Engineer: The target is a CdiI immunity protein domain-containing protein from Pseudomonas.

Target sequence: MSTKFPELHDFFGAYFHQDWTVEHDAAEQVIDAFLVESDPEDLALVRHELDLLLEQRKGEMELREYLLRELSCYYCYWNEWESGDIWLRHIAKKLDNGI

Starting antibody Fv: VH: EVQLVQSGAEVKKPGESLKISCKGSGYNFTKSVVGWVRQMPGKGLEWMGMIFLRSSRIRYSPSFQGQVTISADKSITTAYLQWSSLKASDTAMYYCARWPLRKTDDYDIPWGQGTLVTVSS VL: DIVMTQTPLSSPVTLGQPASISCRSSQSLLDLFGEYALSWLQQRPGQPPRLLIYKASDRASGVPDRFSGSGAGTDFTLKISRVEAEDVGVYYCMQSFQGTETFGGGTKVEIK

In silico complex, binder last:
């Protein structure tokens, strides 16, 4: 499968993998771990790709499938967030504060 | 590709300590999970526990909680299984295996070659 | 704790004939993403285990197409369409649901 967002795919696949709840009690802790463990260049690349993804303006159901299938994200964000767009913008805001 | 190489066979006496190793190779920075599996002579496979190498979080099977210690050295991608005081009932083959995190390029579970531990008087 | 029950314990098979191995879990292995956390392993005599099937039905790389997995919910099957001499060994189902692993008791496939 070709990767259009390789840095996002690496982030979601490594941090929000299928067993991520064994490592962390909450999704916020996962994001915080990524911020602490990653160097600034990697954070900036993820931040940039996040902008590109958000600018595609995918519909909510398309975004759920894309995050899972293309980016390997095993977090059911819809249980805690009104939309994937809102959740991804939350991540972007956290990245801005940590970069 | 990913390979797991375990330390050599051990012959020990009851009461002795032991630490066996599982060294991964074929990746520089691959977030992964290493699990330990016991196989007693002539018996099936028993999951002992696993370590998430990124977070160092450890999960033990209830049957092995408190019986062994799982650890890792992330700088050399090596996982360890350790007993403080061996029993004759610890005689078994011990395998490590790498459970893949869901990444696009990894749909396999590589296993180590096994470490035979013999505990006898 | 998820209990995995395998049948049969032993499956003697004539070369070239099919073999079928069943595995039942004590609860559904279907995750929130529509995937089954069920794998099949092969252990040839004197060797470490090897992955054959994951997600109940997907073959691992390099596994011959005579191996197939099926099932849903709590009931899963591994089939070998034509048993070859190299298929002798013990087969295990394994669940990986909830971040722990549980193996079935194993099924010995042997040539009669």
């Amino acid at each position: 499968m070709s990767t259009k967002f390789p840095e996002l795919h690496d982030f979601f696949g490594a941090y929000f993998h299928q067993d991520w709840t064994v490592e962390h009690d909450a999704a916020e802790q996962v994001i915080d771990a990524f911020l602490v463990e990653s160097d600034p260049e990697d954070l900036a690349l993820v931040r940039h790709e996040l902008d590109l993804l958000l600018e595609q303006r995918k519909g909510e159901m398309e975004l759920r499938e894309y995050l899972l299938r293309e980016l390997s994200c095993y977090y059911c964000y819809w249980n805690e967030w009104e939309s994937g767009d809102i959740w991804l913008r939350h991540i972007a805001k956290k990245l801005d504060n940590g970069i | 590709e990913v390979q797991l190489v375990q330390s050599g066979a051990e012959v020990k006496k009851p009461g002795e300590s032991l630490k066996i190793s599982c060294k991964g190779s074929g990746y520089n920075f691959t977030k992964s999970v290493v699990g330990w599996v016991r196989q007693m002579p002539g018996k099936g496979l028993e999951w002992m526990g696993m370590i998430f190498l990124r977070s160092s979080r450890i999960r033990y099977s209830p049957s092995f909680q408190g019986q062994v210690t799982i650890s890792a050295d992330k700088s050399i991608t090596t996982a360890y299984l350790q007993w403080s005081s061996l029993k004759a009932s610890d005689t078994a083959m011990y395998y490590c295996a790498r459970w893949p995190l869901r990444k696009t390029d990894d749909y396999d579970i590589p296993w180590g070659q096994g470490t035979l531990v013999t505990v006898s008087s | 704790d998820i209990v995995m029950t395998q049948t049969p314990l032993s499956s003697p098979v004539t070369l070239g004939q099919p073999a079928s191995i069943s595995c039942r879990s004590s609860q559904s292995l279907l995750d929130l993403f529509g995937e089954y956390a069920l794998s099949w392993l092969q252990q040839r005599p004197g060797q470490p285990p090897r992955l054959l099937i994951y997600k109940a039905s997907d073959r691992a790389s390099g596994v011959p197409d005579r191996f197939s997995g099926s099932g849903a919910g709590t009931d899963f099957t591994l089939k070998i369409s034509r048993v070859e001499a190299e298929d002798v060994g013990v087969y295990y189902c394994m669940q990986s649901f909830q971040g722990t692993e549980t193996f079935g008791g194993g099924t010995k496939v042997e040539i009669k």

Analyst: Every structure and binding outcome here is a computed prediction, and none is an experimental measurement.

Engineer: Numbering each chain sequentially, what does heavy R102Y in CDR-H3 do?

Analyst: Predicted affinity is higher, so this variant becomes the template for further mutations. Heavy Arg102 only grazes target Gly13 and Ser72. Tyrosine lies against both, as well as the target's helical His9, Asp10 and Ala14, and hydrogen-bonds to Asp10. Its flat ring probably suits the surface left open by the small glycine and alanine. Elsewhere, heavy Arg57 loses a hydrogen bond to the backbone of target Glu23.

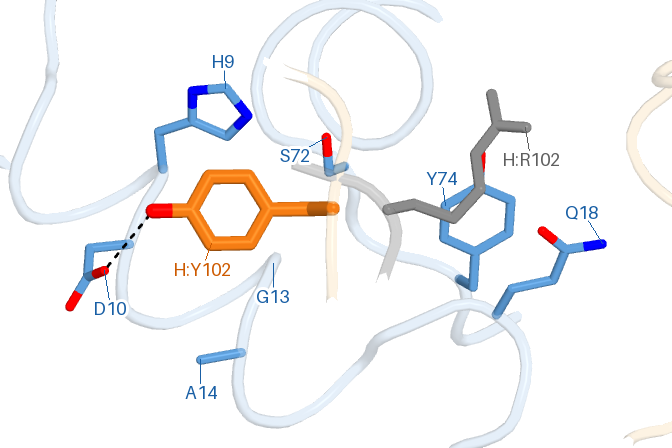
Heavy R102Y, with the old side chain gray, the new one orange, and target residues including His9, Asp10, Gly13, Ala14 and Ser72 blue. Here and below, any dashes link polar atoms that lie close in one sampled model; the text goes by what most predictions agree on, which may be fewer bonds.

Engineer: What about heavy F52M/Y102I?

Analyst: The pair has much lower predicted affinity than the template. In CDR-H2, methionine meets the same target residues as heavy Phe52: His17, Asp19, Val22 and Glu23. Heavy Ile102 keeps target His9 and Gly13 but loses Asp10, Ala14 and Ser72. Gains elsewhere, including a hydrogen bond from heavy Lys103 to target Gln18, do not compensate. Losing either aromatic ring could be responsible.

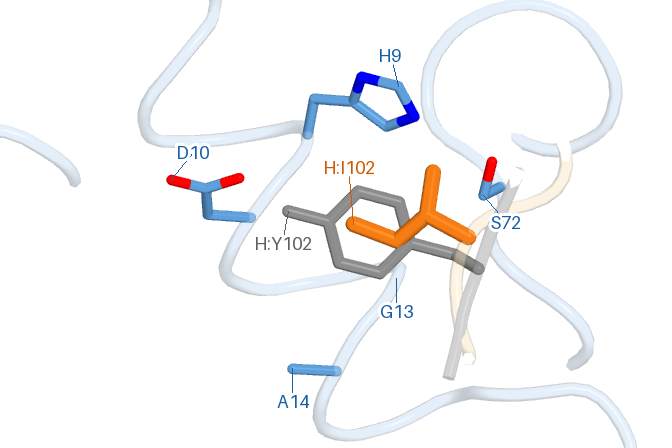
Heavy Y102I beside target His9, Asp10, Gly13, Ala14 and Ser72.

Engineer: How does light F33P in CDR-L1 fare?

Analyst: Predicted affinity is about the same, and the template stays. Light Phe33 rests against target Leu68, Tyr74 and Cys76, while its backbone hydrogen-bonds to Arg69. Proline keeps only that bond. Light Leu32 picks up target Leu68, and heavy Arg59 leaves target Val22. The aromatic ring seems dispensable here.

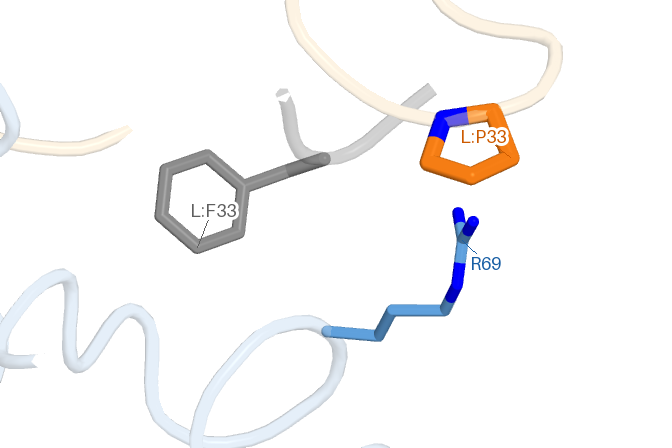
Light F33P near target Arg69, with the old binder laid onto the new pose.

Engineer: And heavy S55N in CDR-H2?

Analyst: It makes predicted affinity much lower. Heavy Ser55 sits against target Glu23, hydrogen-bonding through both backbone and side chain. The variant cannot be placed reliably on the target, so its contacts are unknown. Asparagine can also form hydrogen bonds, but may be too large for this close arrangement.

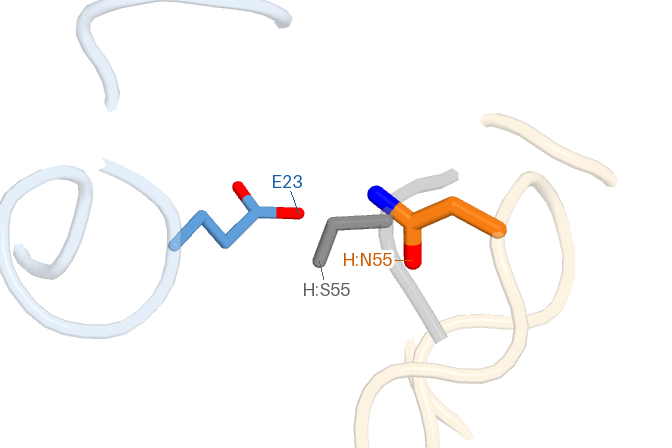
Heavy S55N near target Glu23, with the variant laid onto the template's pose.

Engineer: What happens with heavy F52L?

Analyst: Predicted affinity is far lower. Heavy Phe52 covers target His17, Asp19, Val22 and Glu23, whereas leucine leaves the binding arrangement uncertain. As this mutation comes alone, it suggests that hydrophobicity is not enough and the patch prefers a broad, flat ring.

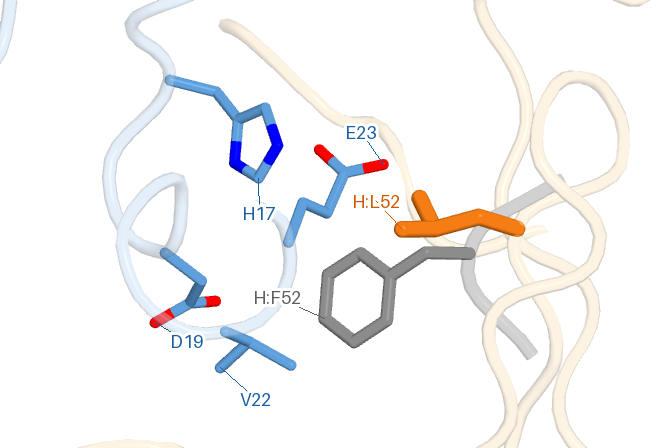
Heavy F52L overlaid on the template's pose, with target His17, Asp19, Val22 and Glu23.

Engineer: Suppose the mutations are heavy Y102W/light G99Y.

Analyst: That variant's predicted affinity is much lower. In the template, heavy Tyr102 hydrogen-bonds to target Asp10, and the backbone of light Gly99 in CDR-L3 bonds to target Asp19. No dependable pose emerges to show what becomes of either. Both mutations add bulk, so crowding is plausible, but their effects cannot be separated.

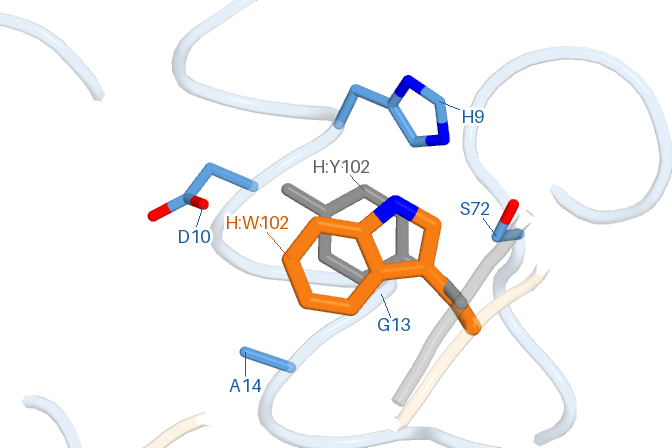
Heavy Y102W with target His9, Asp10, Gly13, Ala14 and Ser72.

Engineer: How about heavy L101I/Y102R, both in CDR-H3?

Analyst: Predicted affinity comes out far lower. Heavy Leu101 touches target Ala14 and His17, while isoleucine keeps only His17. Heavy Arg102 forms a salt bridge with target Asp10 and retains Gly13, but gives up the tyrosine's other packing. Light Glu35 also loses packing against target Tyr74. Undoing the earlier gain probably contributes, although the isoleucine may add a cost of its own.

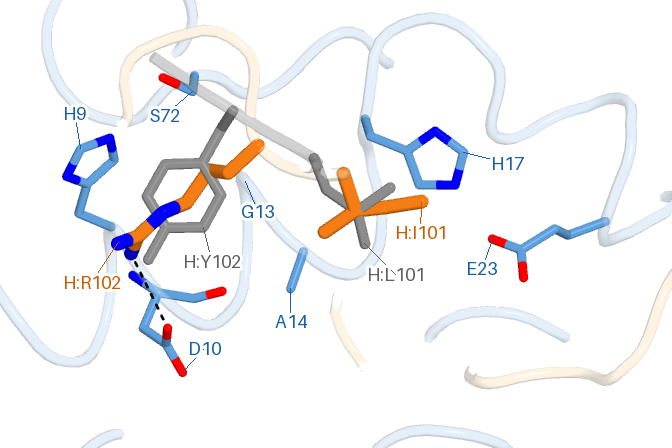
Heavy L101I/Y102R among target residues including Asp10, Gly13, Ala14 and His17.

Engineer: What does heavy R54S do in CDR-H2?

Analyst: The result is much lower predicted affinity. Heavy Arg54 makes salt bridges with target Glu23 and Glu37, hydrogen-bonds to His24 and leans on Tyr15. Serine manages just a hydrogen bond to Glu23. Target Asp10 also loses its salt bridge with heavy Lys31 and its packing with heavy Tyr102. Arginine's reach and charged, branching tip appear well suited to spanning the glutamates.

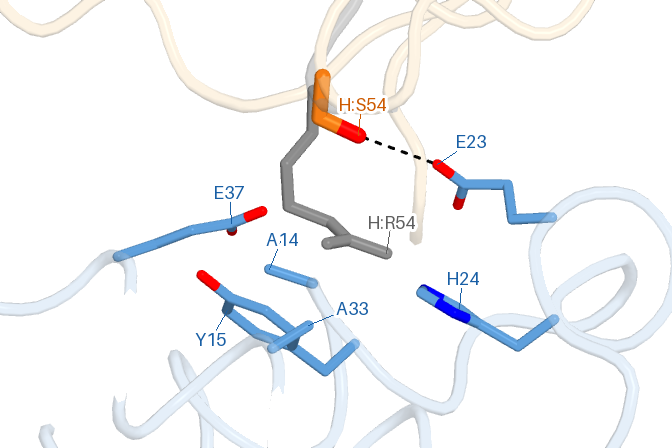
Heavy R54S with target Tyr15, Glu23, His24 and Glu37.

Engineer: And heavy S55Y?

Analyst: Predicted affinity is far lower. The serine's bonds to target Glu23 disappear and the pose shifts. Tyrosine lies against target Asp10, Phe11, Ala14, Tyr15, Phe34 and Asp42, bonding to the Phe11 backbone. Heavy Arg54 now pairs with target Glu7 and Asp10, while heavy Phe52 loses target Asp19 and Val22. The ring probably cannot fit where serine does, so its new contacts come at the expense of the original arrangement.

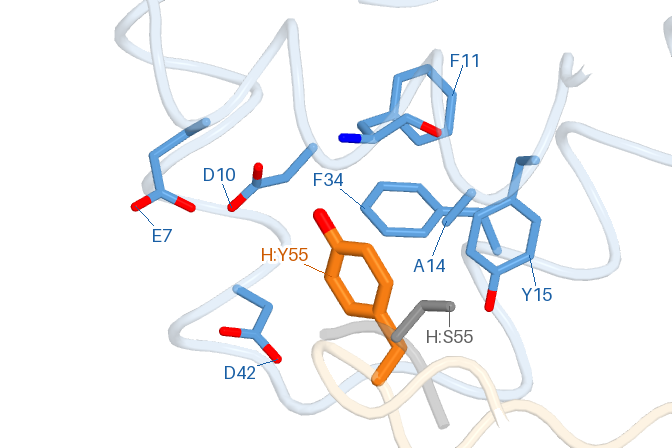
Heavy S55Y near target Asp10, Phe11, Tyr15 and Phe34, with the old binder laid onto the new pose.

Engineer: What comes of heavy D105E in CDR-H3?

Analyst: Predicted affinity is essentially unchanged, and the template keeps aspartate. Heavy Asp105 touches target Met1 and hydrogen-bonds to its backbone, while the longer glutamate finds no lasting partner. Chain ends are often mobile, which may explain why this contact counts for little.

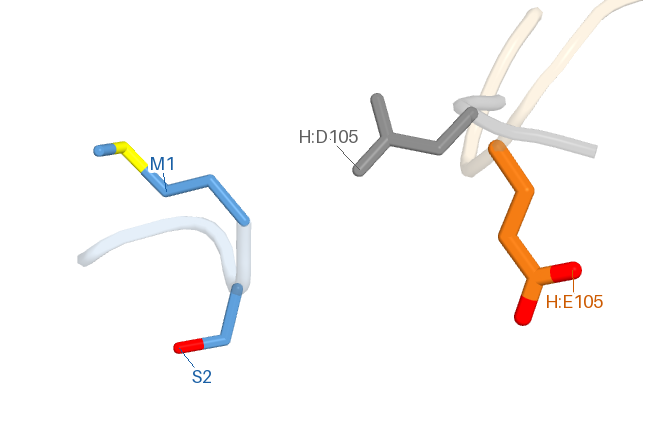
Heavy D105E beside target Met1 and Ser2.

Engineer: How does heavy R54L/light F33M compare?

Analyst: It is much lower in predicted affinity. Heavy Leu54 touches target Ala14 and Tyr15 but lacks arginine's salt bridges and its bond to His24. Light Met33 keeps target Leu68, Tyr74 and the backbone bond to Arg69, losing Cys76, and light Glu35 lets go of target Tyr74. The earlier single mutations point to the missing arginine as the likelier cause, though this pair does not isolate it.

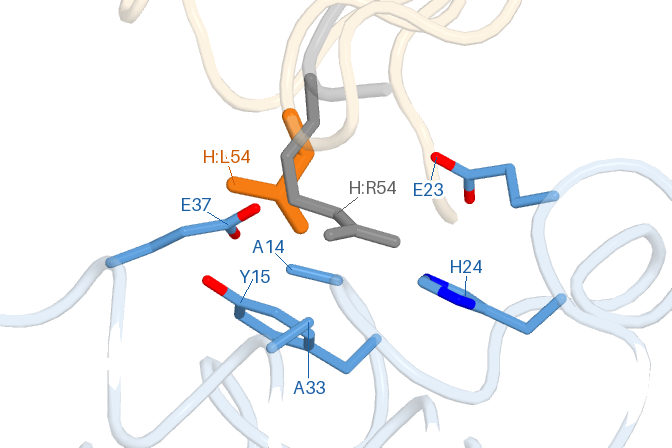
Heavy R54L with target Ala14, Tyr15, Glu23, His24 and Glu37.

Engineer: What about heavy R54N/T104L?

Analyst: Here too, predicted affinity is far lower. The pose is too uncertain to read contacts for either new residue. Heavy Thr104 in CDR-H3 only brushes target Met1 in the template. A short, neutral asparagine cannot reproduce the salt bridges of heavy Arg54, which may be the problem, but the leucine could also contribute.

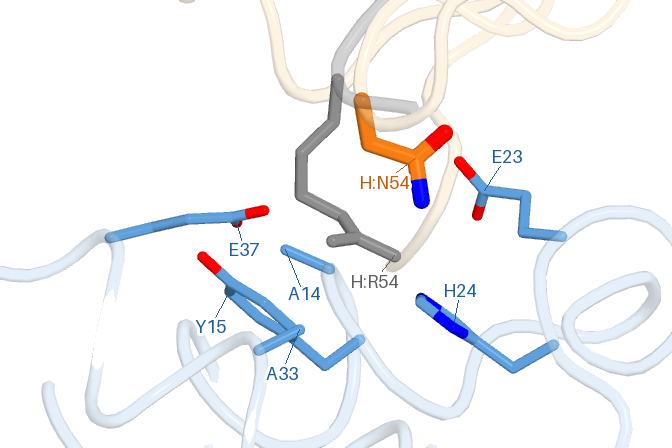
Heavy R54N overlaid on the template's pose, near target Tyr15, Glu23, His24 and Glu37.

Engineer: And heavy R54K/light G99L?

Analyst: Together they give much lower predicted affinity, with no trustworthy placement on the target. Lysine keeps the positive charge but lacks the guanidinium group that suits target Glu23, His24 and Glu37. Leucine might strain the loop where light Gly99 bonds to target Asp19. Either explanation is possible.

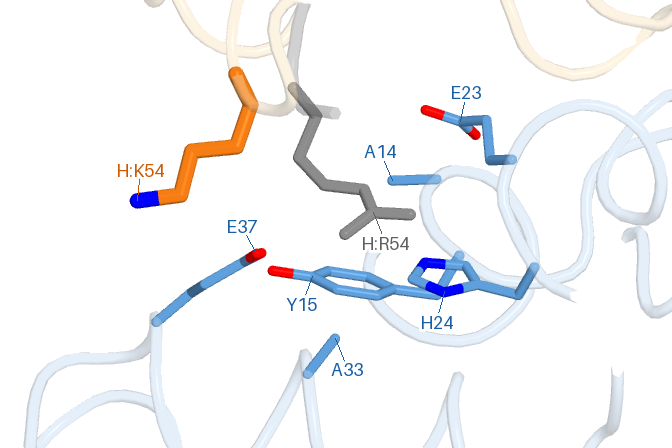
Heavy R54K laid onto the template's pose, with target Tyr15, Glu23, His24 and Glu37.

Engineer: What happens with heavy R57K/light D31N?

Analyst: Predicted affinity is higher, and both mutations join the template. In CDR-H2, heavy Lys57 stays against target Glu23 but drops the hydrogen bond that arginine makes to the Val22 backbone. In CDR-L1, light Asp31 has no stable target contact, and asparagine just skims target Tyr74. These contacts do not explain the gain. Removing a negative charge near an acidic target might help, but neither mutation can be credited alone.

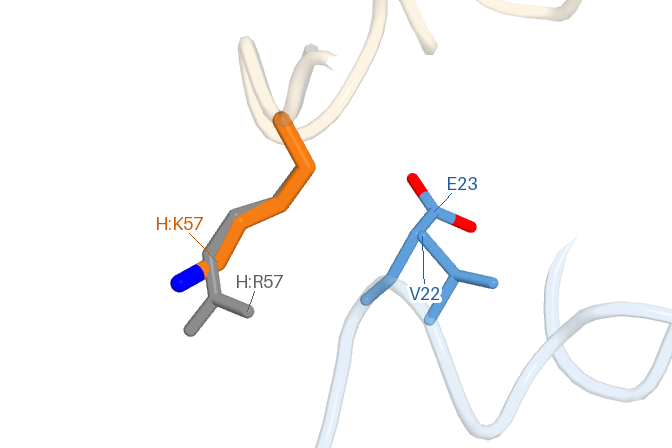
Heavy R57K beside target Val22 and Glu23.

Engineer: What does light F33H do on this template?

Analyst: Predicted affinity holds about level, so phenylalanine stays. Histidine keeps target Leu68 and Tyr74, loses Cys76 and the backbone bond to Arg69, and gains a hydrogen bond to the Tyr74 backbone. As with proline, the position appears tolerant.

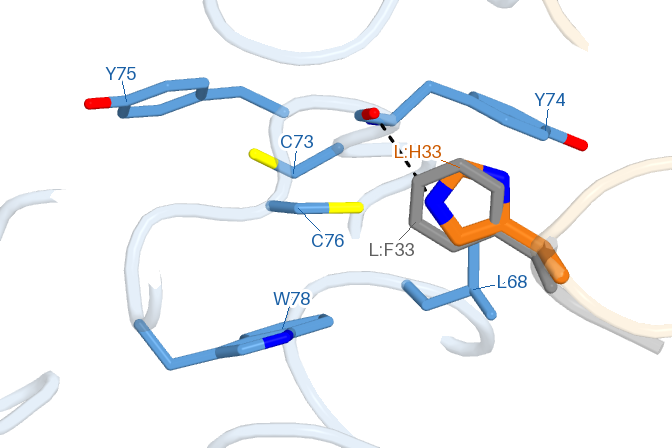
Light F33H among target residues including Leu68, Tyr74 and Cys76.

Engineer: Which design is best overall?

Analyst: The one carrying heavy R57K/R102Y and light D31N. Its predicted affinity is much higher than the starting antibody's, and its interface is modelled with confidence.

Final sequence: VH: EVQLVQSGAEVKKPGESLKISCKGSGYNFTKSVVGWVRQMPGKGLEWMGMIFLRSSKIRYSPSFQGQVTISADKSITTAYLQWSSLKASDTAMYYCARWPLYKTDDYDIPWGQGTLVTVSS VL: DIVMTQTPLSSPVTLGQPASISCRSSQSLLNLFGEYALSWLQQRPGQPPRLLIYKASDRASGVPDRFSGSGAGTDFTLKISRVEAEDVGVYYCMQSFQGTETFGGGTKVEIK

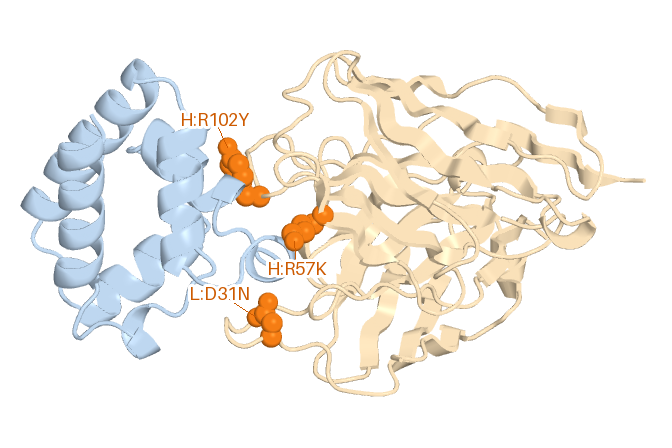
The whole final complex, with the target pale blue, the binder pale orange, and side chains that differ from the start as orange spheres.

Engineer: So what does this target want from a binder?

Analyst: The predictions favor an interface carried by the heavy chain. In CDR-H2, that means aromatic Phe52 over target His17 and Val22, long, positive Arg54 between target Glu23 and Glu37, and small, hydrogen-bonding Ser55 beside target Glu23. In CDR-H3, they favor Tyr102, with its ring along the target helix and a hydrogen bond to target Asp10. Heavy Lys57 and light Asn31 are favored as a pair, while light Phe33 and heavy Asp105 allow some variation.

The predictions argue against shortening or neutralizing heavy Arg54, enlarging heavy Ser55, or trading the rings of heavy Phe52 and Tyr102 for nonaromatic side chains. Heavy Leu101 and light Gly99 are also best kept, though the evidence for them comes only from paired mutations.